A tryptophan was the most distinctive residue of the site, lying in a strand with other aromatic side chains for company. It belonged to the target, a bacterial CULT domain-containing protein, and the binder was a minibinder of 65 residues.

Target sequence: MIPRFAECGFSPLRPLIFREMDGDFRGGGSTRLTSDEEIDTGNGNNWFYCRFCRARITSFSRMIEVNGSHCHVFANPHGKVFEIGCFSAAPGCVHHGTPTRECTWFTGCSWRFSLCAVCSAHLGWHYQSDLAGSFWGLVLANLVNS

Starting binder: MSIKEIAEEAVESLKEYLDDGKIYSYRIEDDNGMSARITLYNDEEEVEFLVFLGPGPPHILKRKR

A model of the two together, with the target as the first chain:
């Protein structure tokens, strides 16, 4: 499988610095979503968990297709390859940073980093379109089903 | 190039960002290959930054104390 690259105006690296607002000491559980359809179908086999802390992240019922596929393989400008699954919701994630279209892998969508709400592990990105709503692109290697 | 190597290259830029005239040592902790923590420290304080890989250039966030 050949990874896809975004068209981007990548310039020599100066790191972008975004200030963390707060929440760096949250010890408690995931962000609660009140409108979730199967909120607790997790009798053991319907959830994806954070690989690093085992918090519930998202579920099989939230898998969606974007651009005709659930799974996508992309490379970033440094040549790192990510295998991403698309989800309609990720109650175990929080967003981080300011949305940007820079080098987006999904044309027409801005993205932000999505982190595990419990341990802050980098799990993927939240994508938002002006016309089509939003979805999560999560790195499948960082999710576990058990 | 690894996330740790990317983070190491950022250290001088982070010192310039702080622009406080202080001397810092640094350490880097690589948690999962997609992000790293850079700590700039001396005898008086530690300042933490998080580095994340994504579709574009790496992003760095300064953590609040």
């Amino acid at each position: 499988m050949i990874p896809r690259f975004a068209e981007c105006g990548f310039s020599p690296l100066r790191p972008l610095i975004f200030r963390e607002m707060d929440g760096d000491f949250r010890g408690g559980g995931s962000t609660r979503l009140t409108s979730d359809e199967e909120i607790d179908t997790g009798n053991g086999n319907n959830w994806f968990y954070c690989r690093f802390c085992r918090a519930r992240i998202t579920s099989f019922s939230r898998m969606i297709e974007v651009n005709g596929s659930h799974c996508h393989v992309f490379a970033n400008p440094h040549g790192k390859v990510f295998e991403i699954g698309c989800f309609s919701a990720a109650p175990g994630c929080v967003h981080h940073g300011t949305p940007t279209r820079e080098c987006t892998w999904f044309t027409g969508c801005s993205w932000r980093f999505s982190l595990c709400a419990v341990c802050s592990a980098h799990l993927g990105w939240h994508y938002q379109s002006d016309l089509a709503g939003s979805f999560w692109g999560l790195v499948l290697a960082n999710l576990v089903n058990s | 190039m690894s996330i740790k190597e990317i983070a190491e290259e950022a250290v001088e830029s982070l010192k310039e960002y702080l622009d406080d005239g202080k001397i810092y040592s640094y350490r880097i902790e690589d948690d999962n290959g997609m992000s790293a923590r850079i700590t700039l420290y001396n005898d008086e304080e530690e300042v933490e930054f998080l580095v994340f890989l994504g579709p574009g250039p790496p992003h760095i966030l300064k953590r609040k104390r």

Nothing was measured in a lab: every structure was predicted, and every effect was judged from the computed interface. Each design was made from the best one so far, called the template, and compared with it. The starting binder, which served as the first template, could not be placed on the target with confidence.

What p.Leu61Phe produced was tighter predicted binding. The binder now had a credible pose, with Phe61, in its fourth strand, resting against the target's Arg19, Met21, His96, Gly97 and Phe113. A broad, flat ring probably covered this partly aromatic surface better than leucine could. This design became the template.

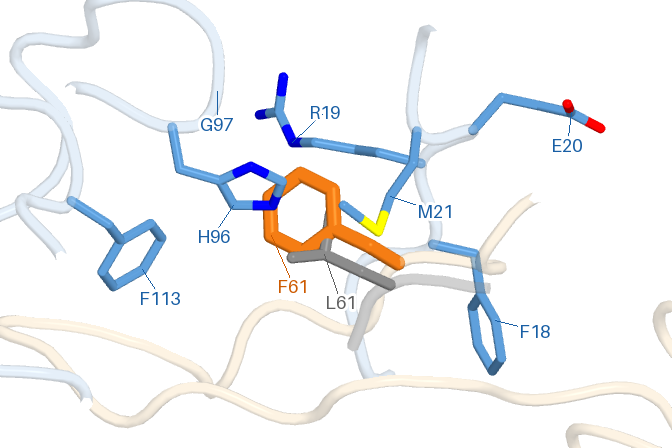
The p.Leu61Phe swap near the target's Met21, His96 and Phe113, with the old side chain gray, the new one orange and target residues blue. Only one of the repeated predictions is pictured each time, with dashes for its possible hydrogen bonds; the text counts only contacts that most of the models share.

Relative to the template, p.Met34Arg made the modelled interaction far weaker. Met34, in a binder loop, had nestled among the target's Phe82, His122, Trp125 and Val139, with a backbone hydrogen bond to His122. With arginine, no reliable pose remained, perhaps because this largely nonpolar patch could not accommodate a charge.

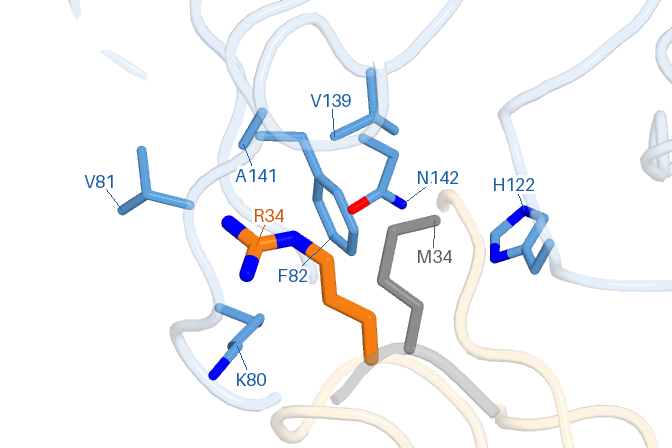
The p.Met34Arg swap near the target's Phe82, His122 and Val139.

Set against the template, p.Pro58Ala was predicted to bind more strongly. The binder's loop proline had leaned on the target's His78, whereas alanine made a backbone hydrogen bond to it. Proline lacks an amide hydrogen and restricts the chain, so replacing it may have freed the loop to settle. The backbone of binder Leu53 also gained a bond to target Trp125. The swap was carried forward.

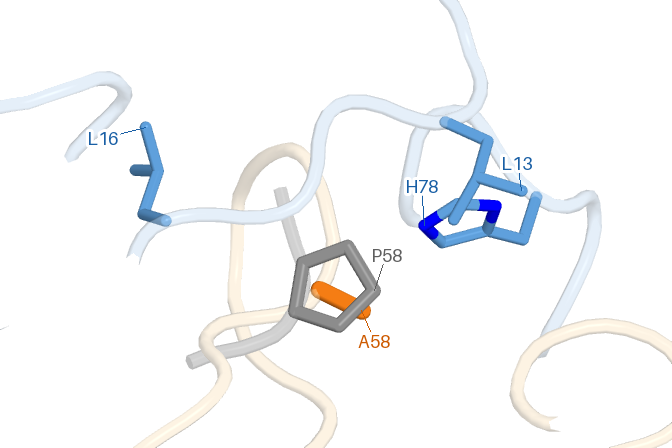
The p.Pro58Ala swap near the target's Leu16 and His78.

The combination p.Ala10Val/p.Asn32Met/p.Ala58Gly was likely detrimental to binding. On the binder, helix residue Val10 reached target Leu16, and Gly58 kept the bond to His78. Met32 lay against the target's Phe52 and Ala121 but lacked asparagine's hydrogen bond to the His122 backbone. Binder Met1 also lost its backbone bond to His78. No one swap could be blamed, and the template stood.

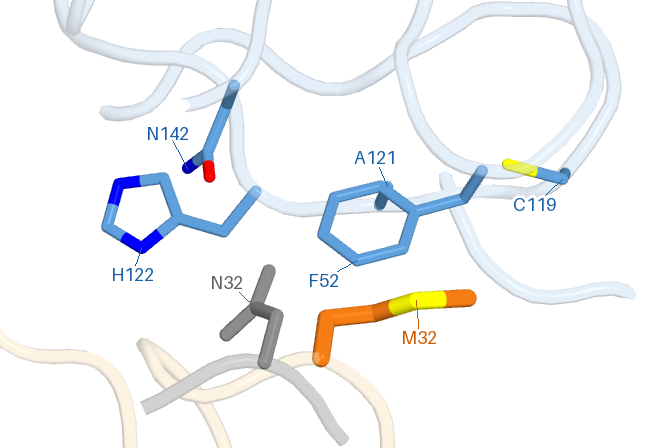
The p.Asn32Met swap near the target's Phe52, Ala121 and His122.

With p.Met34Asn/p.Ala58Leu/p.Phe61Glu on the binder, predicted affinity decreased. Asn34 no longer reached the target's Trp125 or Val139, and Glu61 hydrogen-bonded to His96 but gave up Phe113. Leu58 found target Pro15 and Leu16, while binder residues 1, 32 and 53 lost hydrogen bonds. Putting polar groups in place of two hydrophobic side chains was a plausible cause, though the swaps were not separated.

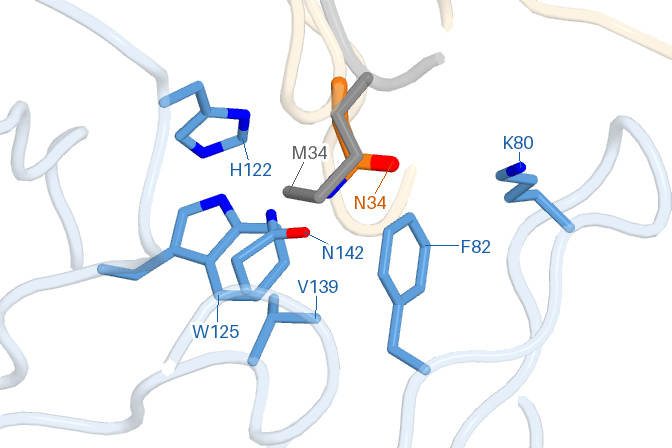
The p.Met34Asn swap near the target's Phe82, His122 and Trp125.

Given p.Gly56Lys/p.Lys62Gln/p.Lys64Gln, the design was expected to fall far short of the template. It had no dependable pose. The binder's Gly56 had skimmed the target's Asn76, Pro77, His78 and Cys103, while the lysines had only grazed Arg19 and Glu20. A long side chain may have crowded the loop at 56, but the glutamines could not be ruled out.

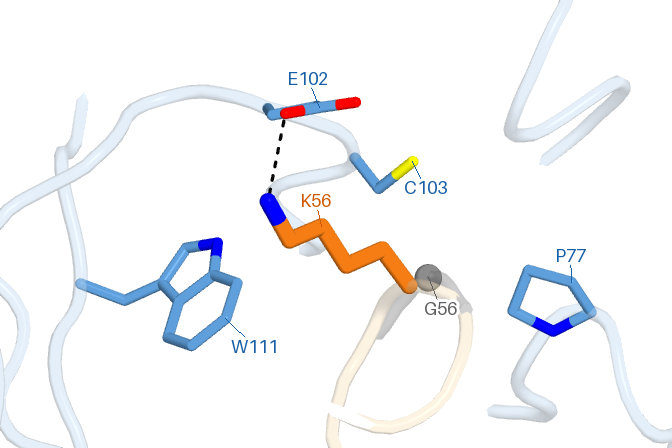
The p.Gly56Lys swap near the target's Pro77, Glu102 and Cys103.

The swap p.Glu9Phe left predicted binding essentially unaltered. In the binder's helix, glutamate had brushed target Leu13, and phenylalanine settled on Pro15. Binder residues 10, 57 and 58 also picked up contacts with Pro15 or Leu16. Added contact with this stretch of the target brought no evident benefit, and the swap was not kept.

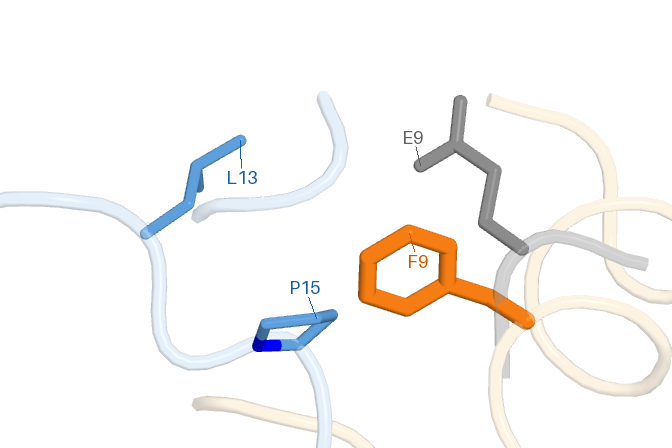
The p.Glu9Phe swap near the target's Leu13 and Pro15.

Compared with the template, p.Leu50Met/p.His59Arg/p.Lys62Arg strengthened the modelled interaction. In the binder's fourth strand, Arg59 kept histidine's packing against the target's Trp111 and Phe113 and added a salt bridge to Glu102. Arginine can lie along aromatic rings while its tip reaches an acid. Neither Met50 nor Arg62 made a lasting contact, so the bridge was a tempting explanation, though an unproven one. All three swaps entered the template.

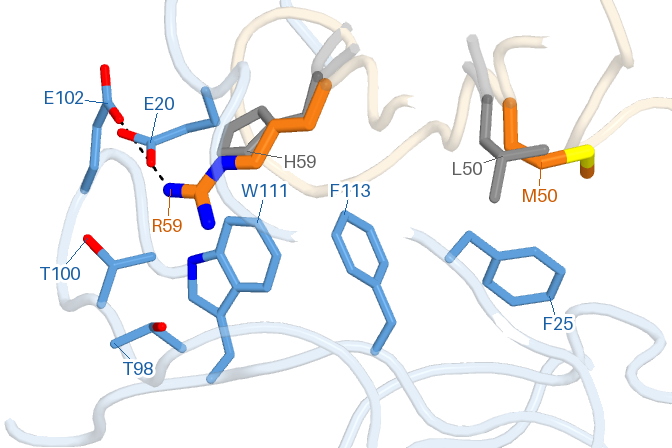
The p.His59Arg and p.Leu50Met swaps, with the target's Phe25, Glu102, Trp111 and Phe113.

For p.Ser13Tyr/p.Gly33Leu/p.Phe52Leu versus the template, the prediction was about equivalent. Binder Tyr13 stayed on target Phe18 but lost serine's hydrogen bond to Arg14, and Leu33 only skirted Arg51 and Lys80. In the binder's third strand, Leu52 held on to the target's Phe113 and His122, trading His96 and Leu115 for Phe25. A smaller hydrophobic residue seemed tolerable there, at least in this company. The template was unchanged.

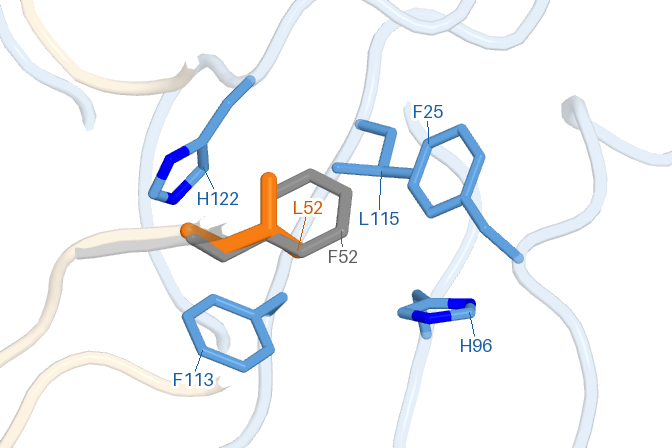
The p.Phe52Leu swap near the target's Phe25, Phe113 and His122.

On its own, p.Ser13Tyr was likely neutral for binding. This binder helix position again kept target Phe18 and lost the bond to Arg14, while binder residues 59 and 61 gained contact with Arg19 and Gly23. Either the bond mattered little or the new packing offset it. Serine stayed.

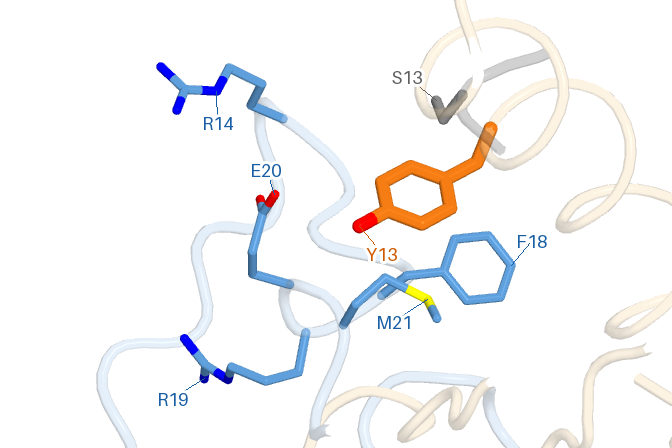
The p.Ser13Tyr swap near the target's Arg14 and Phe18.

The design carrying p.Met50Arg/p.Ala58Phe/p.Arg59Tyr had lower predicted affinity than the template. Binder Tyr59 still lay on the target's Trp111 and Phe113 but could not form the salt bridge to Glu102. Phe58 touched His78 without bonding to it. Arg50 and Pro57 gained hydrogen bonds to target Ser120 and His78, while binder residues 1, 32 and 34 lost theirs. The result fitted a useful role for the bridge without isolating it.

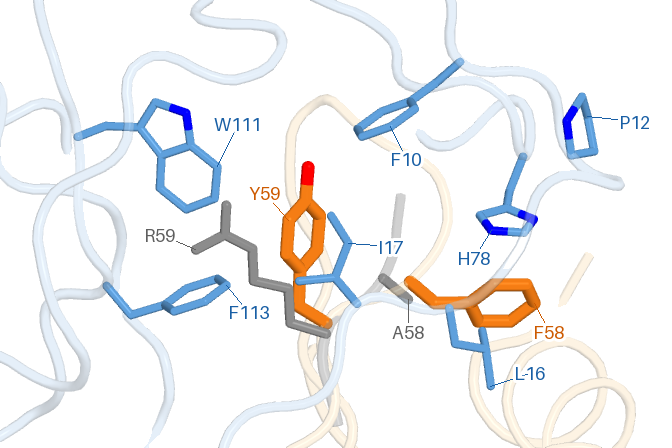
The p.Arg59Tyr and p.Ala58Phe swaps, with the target's His78, Trp111 and Phe113.

Given p.Gly33Leu alone, the design was expected to roughly equal the template. Like glycine, leucine at this binder loop position only just reached target Lys80. The neighbouring Asn32 lost its bond to the target's His122 backbone at no apparent cost, suggesting that the bond was dispensable. The swap was not adopted.

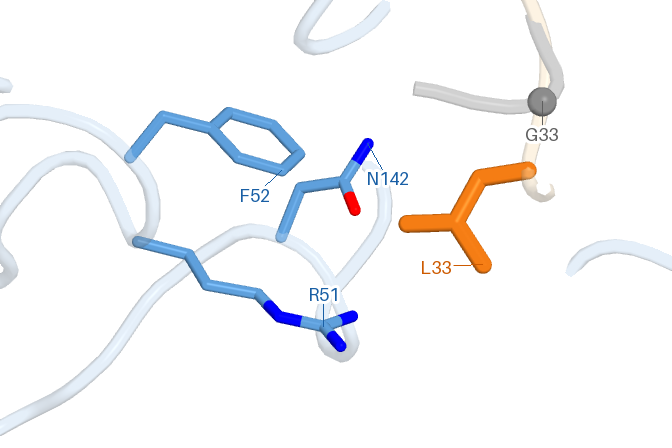
The p.Gly33Leu swap near the target's Arg51, Phe52 and Asn142.

What p.Ile3Val produced was much the same predicted binding. Neither side chain at this binder helix position engaged the target consistently, so removing one carbon presumably changed little. The template kept isoleucine.

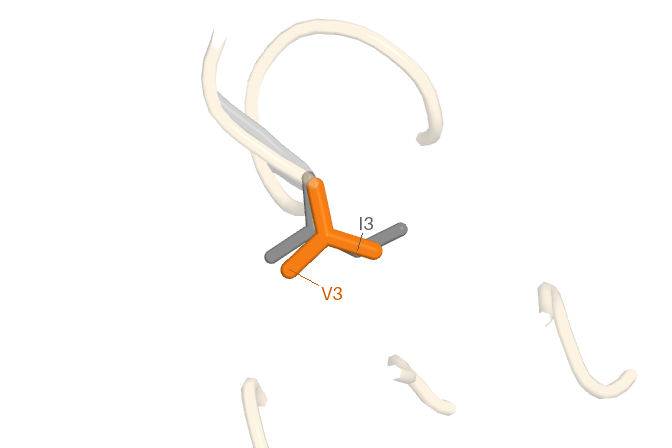
The p.Ile3Val swap, with no target residue close enough to be drawn.

Relative to the template, p.Pro55Phe greatly weakened the modelled interaction. The binder's loop residue Pro55 had sat among the target's Cys103, Trp105, Trp111 and Trp125, and with phenylalanine the binder could no longer be positioned reliably. Proline's compact ring stacks well against tryptophan and fixes a bend in the chain. Phenylalanine probably matched neither the space nor the bend.

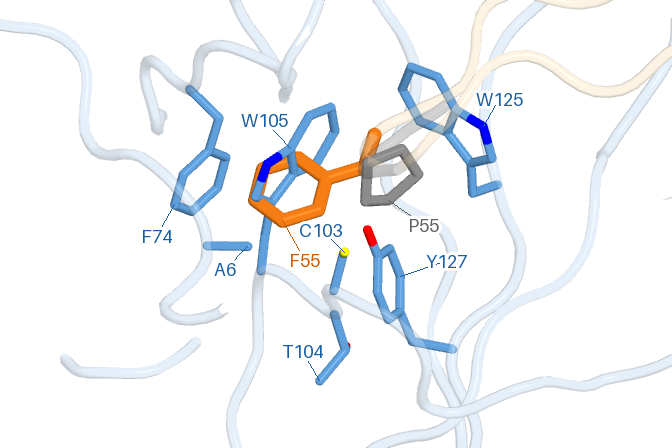
The p.Pro55Phe variant laid onto the template's pose, near the target's Cys103, Trp105 and Trp125.

Against the same template, p.Pro55Gln was predicted to bind far more weakly. Glutamine touched the target's Trp105, Trp111 and Tyr127, and hydrogen-bonded to Tyr127 and the Trp105 backbone. However, it lost Cys103 and Trp125, and binder residues 32 and 53 lost their hydrogen bonds. With both an aromatic and a polar replacement faring badly, the pocket appeared to favor proline's particular shape.

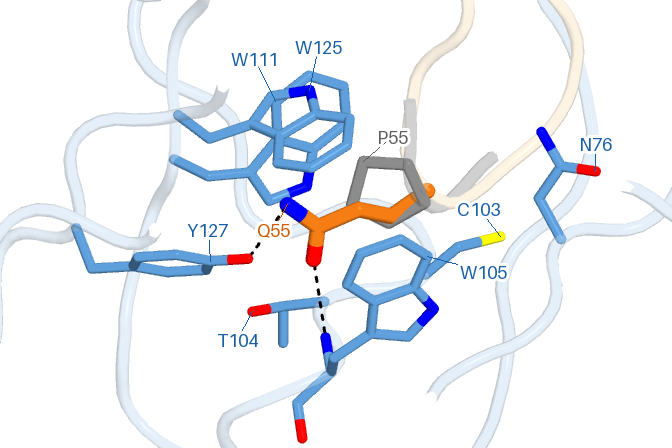
The p.Pro55Gln swap near the target's Trp105, Trp111 and Tyr127.

The set p.Ile6Met/p.Phe52Arg/p.Phe61Leu was likely very detrimental to binding. No trustworthy pose emerged. Binder Ile6 had rested on target His78, and both binder phenylalanines on His96 and Phe113, with residue 52 also covering Leu115 and His122. The design undid the earlier helpful swap at 61 and put a charge on a hydrophobic patch, either of which might have contributed.

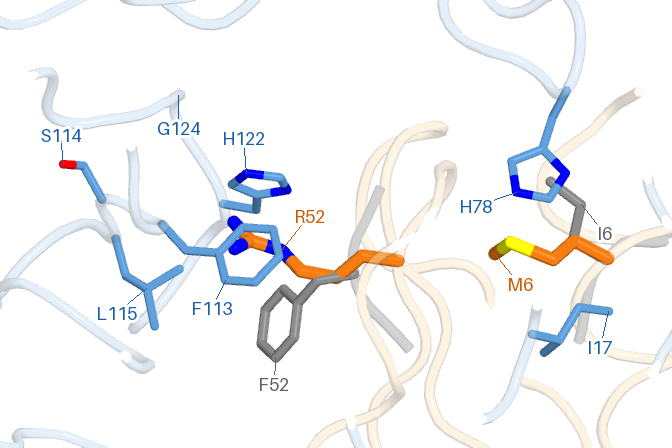
The p.Phe52Arg and p.Ile6Met swaps laid onto the template's pose, with the target's His78, Phe113 and Leu115.

With p.Ala10Pro on the binder, predicted affinity fell sharply. Neither residue made steady contact with the target, yet the pose shifted. Binder Ile3 and Ile6 moved onto target His96, while Met1 and Ile6 left His78. Proline interrupts a helix's backbone hydrogen bonds, so the damage probably came through the binder's own fold.

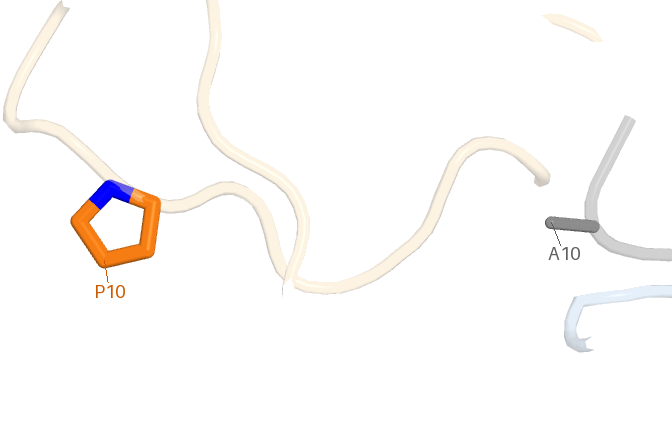
The p.Ala10Pro swap, with the old binder laid onto the new pose and no target residue close enough to be drawn.

Given p.Leu14Ile/p.Phe49Leu/p.Ile60Thr, the design was expected to fall short of the template. Binder Leu14, in the helix, and Ile60, in the fourth strand, had both pressed on target Phe18. Their replacements turned to Ile17, Ile14 only faintly, and position 49 had no lasting contact either way. Uncovering Phe18 may have been the cost, although altered packing within the binder was also possible.

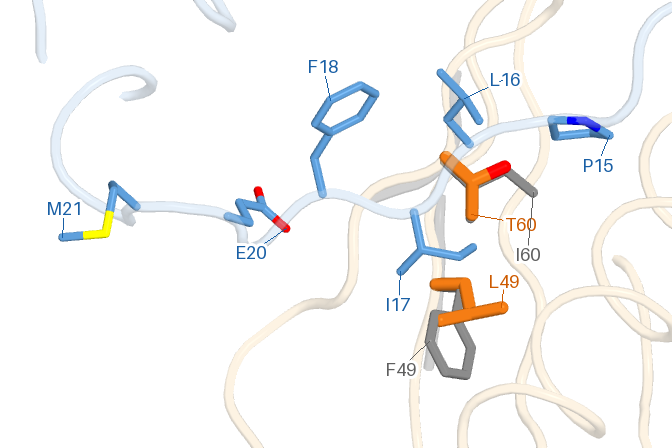
The p.Ile60Thr and p.Phe49Leu swaps, with the target's Ile17, Phe18 and Met21.

The combination p.Asn32Glu/p.Gly33Leu/p.Arg63Val produced tighter predicted binding. Binder Val63 packed against target Phe25, where arginine had made no regular contact, and Lys64 gained a backbone bond to the same residue. Glu32 left the target's Phe52 and His122 and merely grazed Lys80, while Leu33 lightly touched Phe82, Val139 and their neighbours. Binder Arg59 let go of target Trp111. Valine favors strands and may have helped the chains pair. Leu33 alone had been neutral, so the gain seemed to need at least one of its partners. All three were kept.

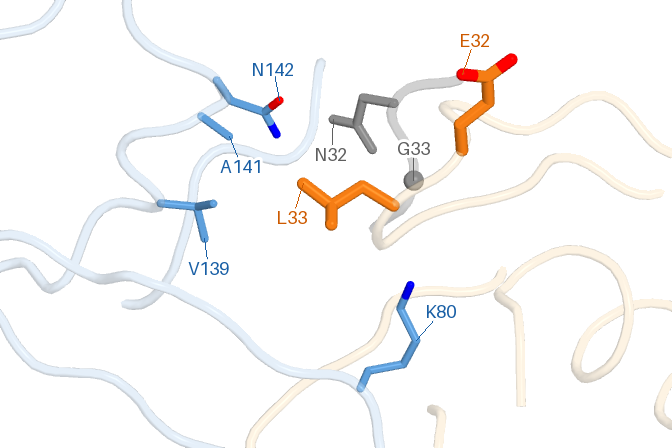
The p.Asn32Glu and p.Gly33Leu swaps, with the old binder laid onto the new pose, near the target's Lys80, Val139 and Asn142.

That design was the best overall, with a confidently modelled interface and far better predicted binding than the start. It carried p.Asn32Glu/p.Gly33Leu/p.Leu50Met/p.Pro58Ala/p.His59Arg/p.Leu61Phe/p.Lys62Arg/p.Arg63Val.

Final binder: MSIKEIAEEAVESLKEYLDDGKIYSYRIEDDELMSARITLYNDEEEVEFMVFLGPGPARIFRVKR

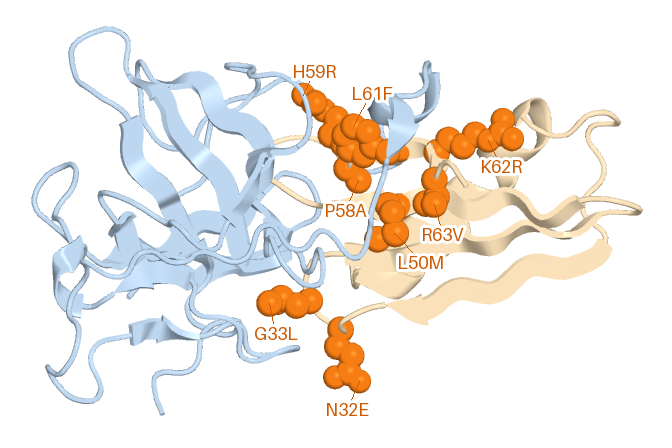
The whole final complex, with the target pale blue, the binder pale orange and side chains that differ from the start shown as orange spheres.

For this target, the predictions favored proline at binder position 55 in the tryptophan pocket, methionine at 34 against Phe82 and Trp125, and phenylalanine at 61 on His96 and Phe113. Alanine was preferred to proline at 58, where the backbone bonded to target His78. Less certainly, because these positions changed only in groups, they favored glycine at 56, arginine at 59 near target Glu102, and hydrophobic residues at 52, 60 and 63, facing the target's Phe113, Phe18 and Phe25. In the final model, binder residues 60 to 64 also paired backbone to backbone with the target between Asp22 and Phe25.

The predictions argued against replacing the binder's Pro55, putting charge on the hydrophobic contacts, especially at 34, or introducing proline into the helix. Extra bulk at binder positions 9, 13 or 33 earned nothing alone, and new hydrogen bonds did not rescue designs that had lost their central hydrophobic packing.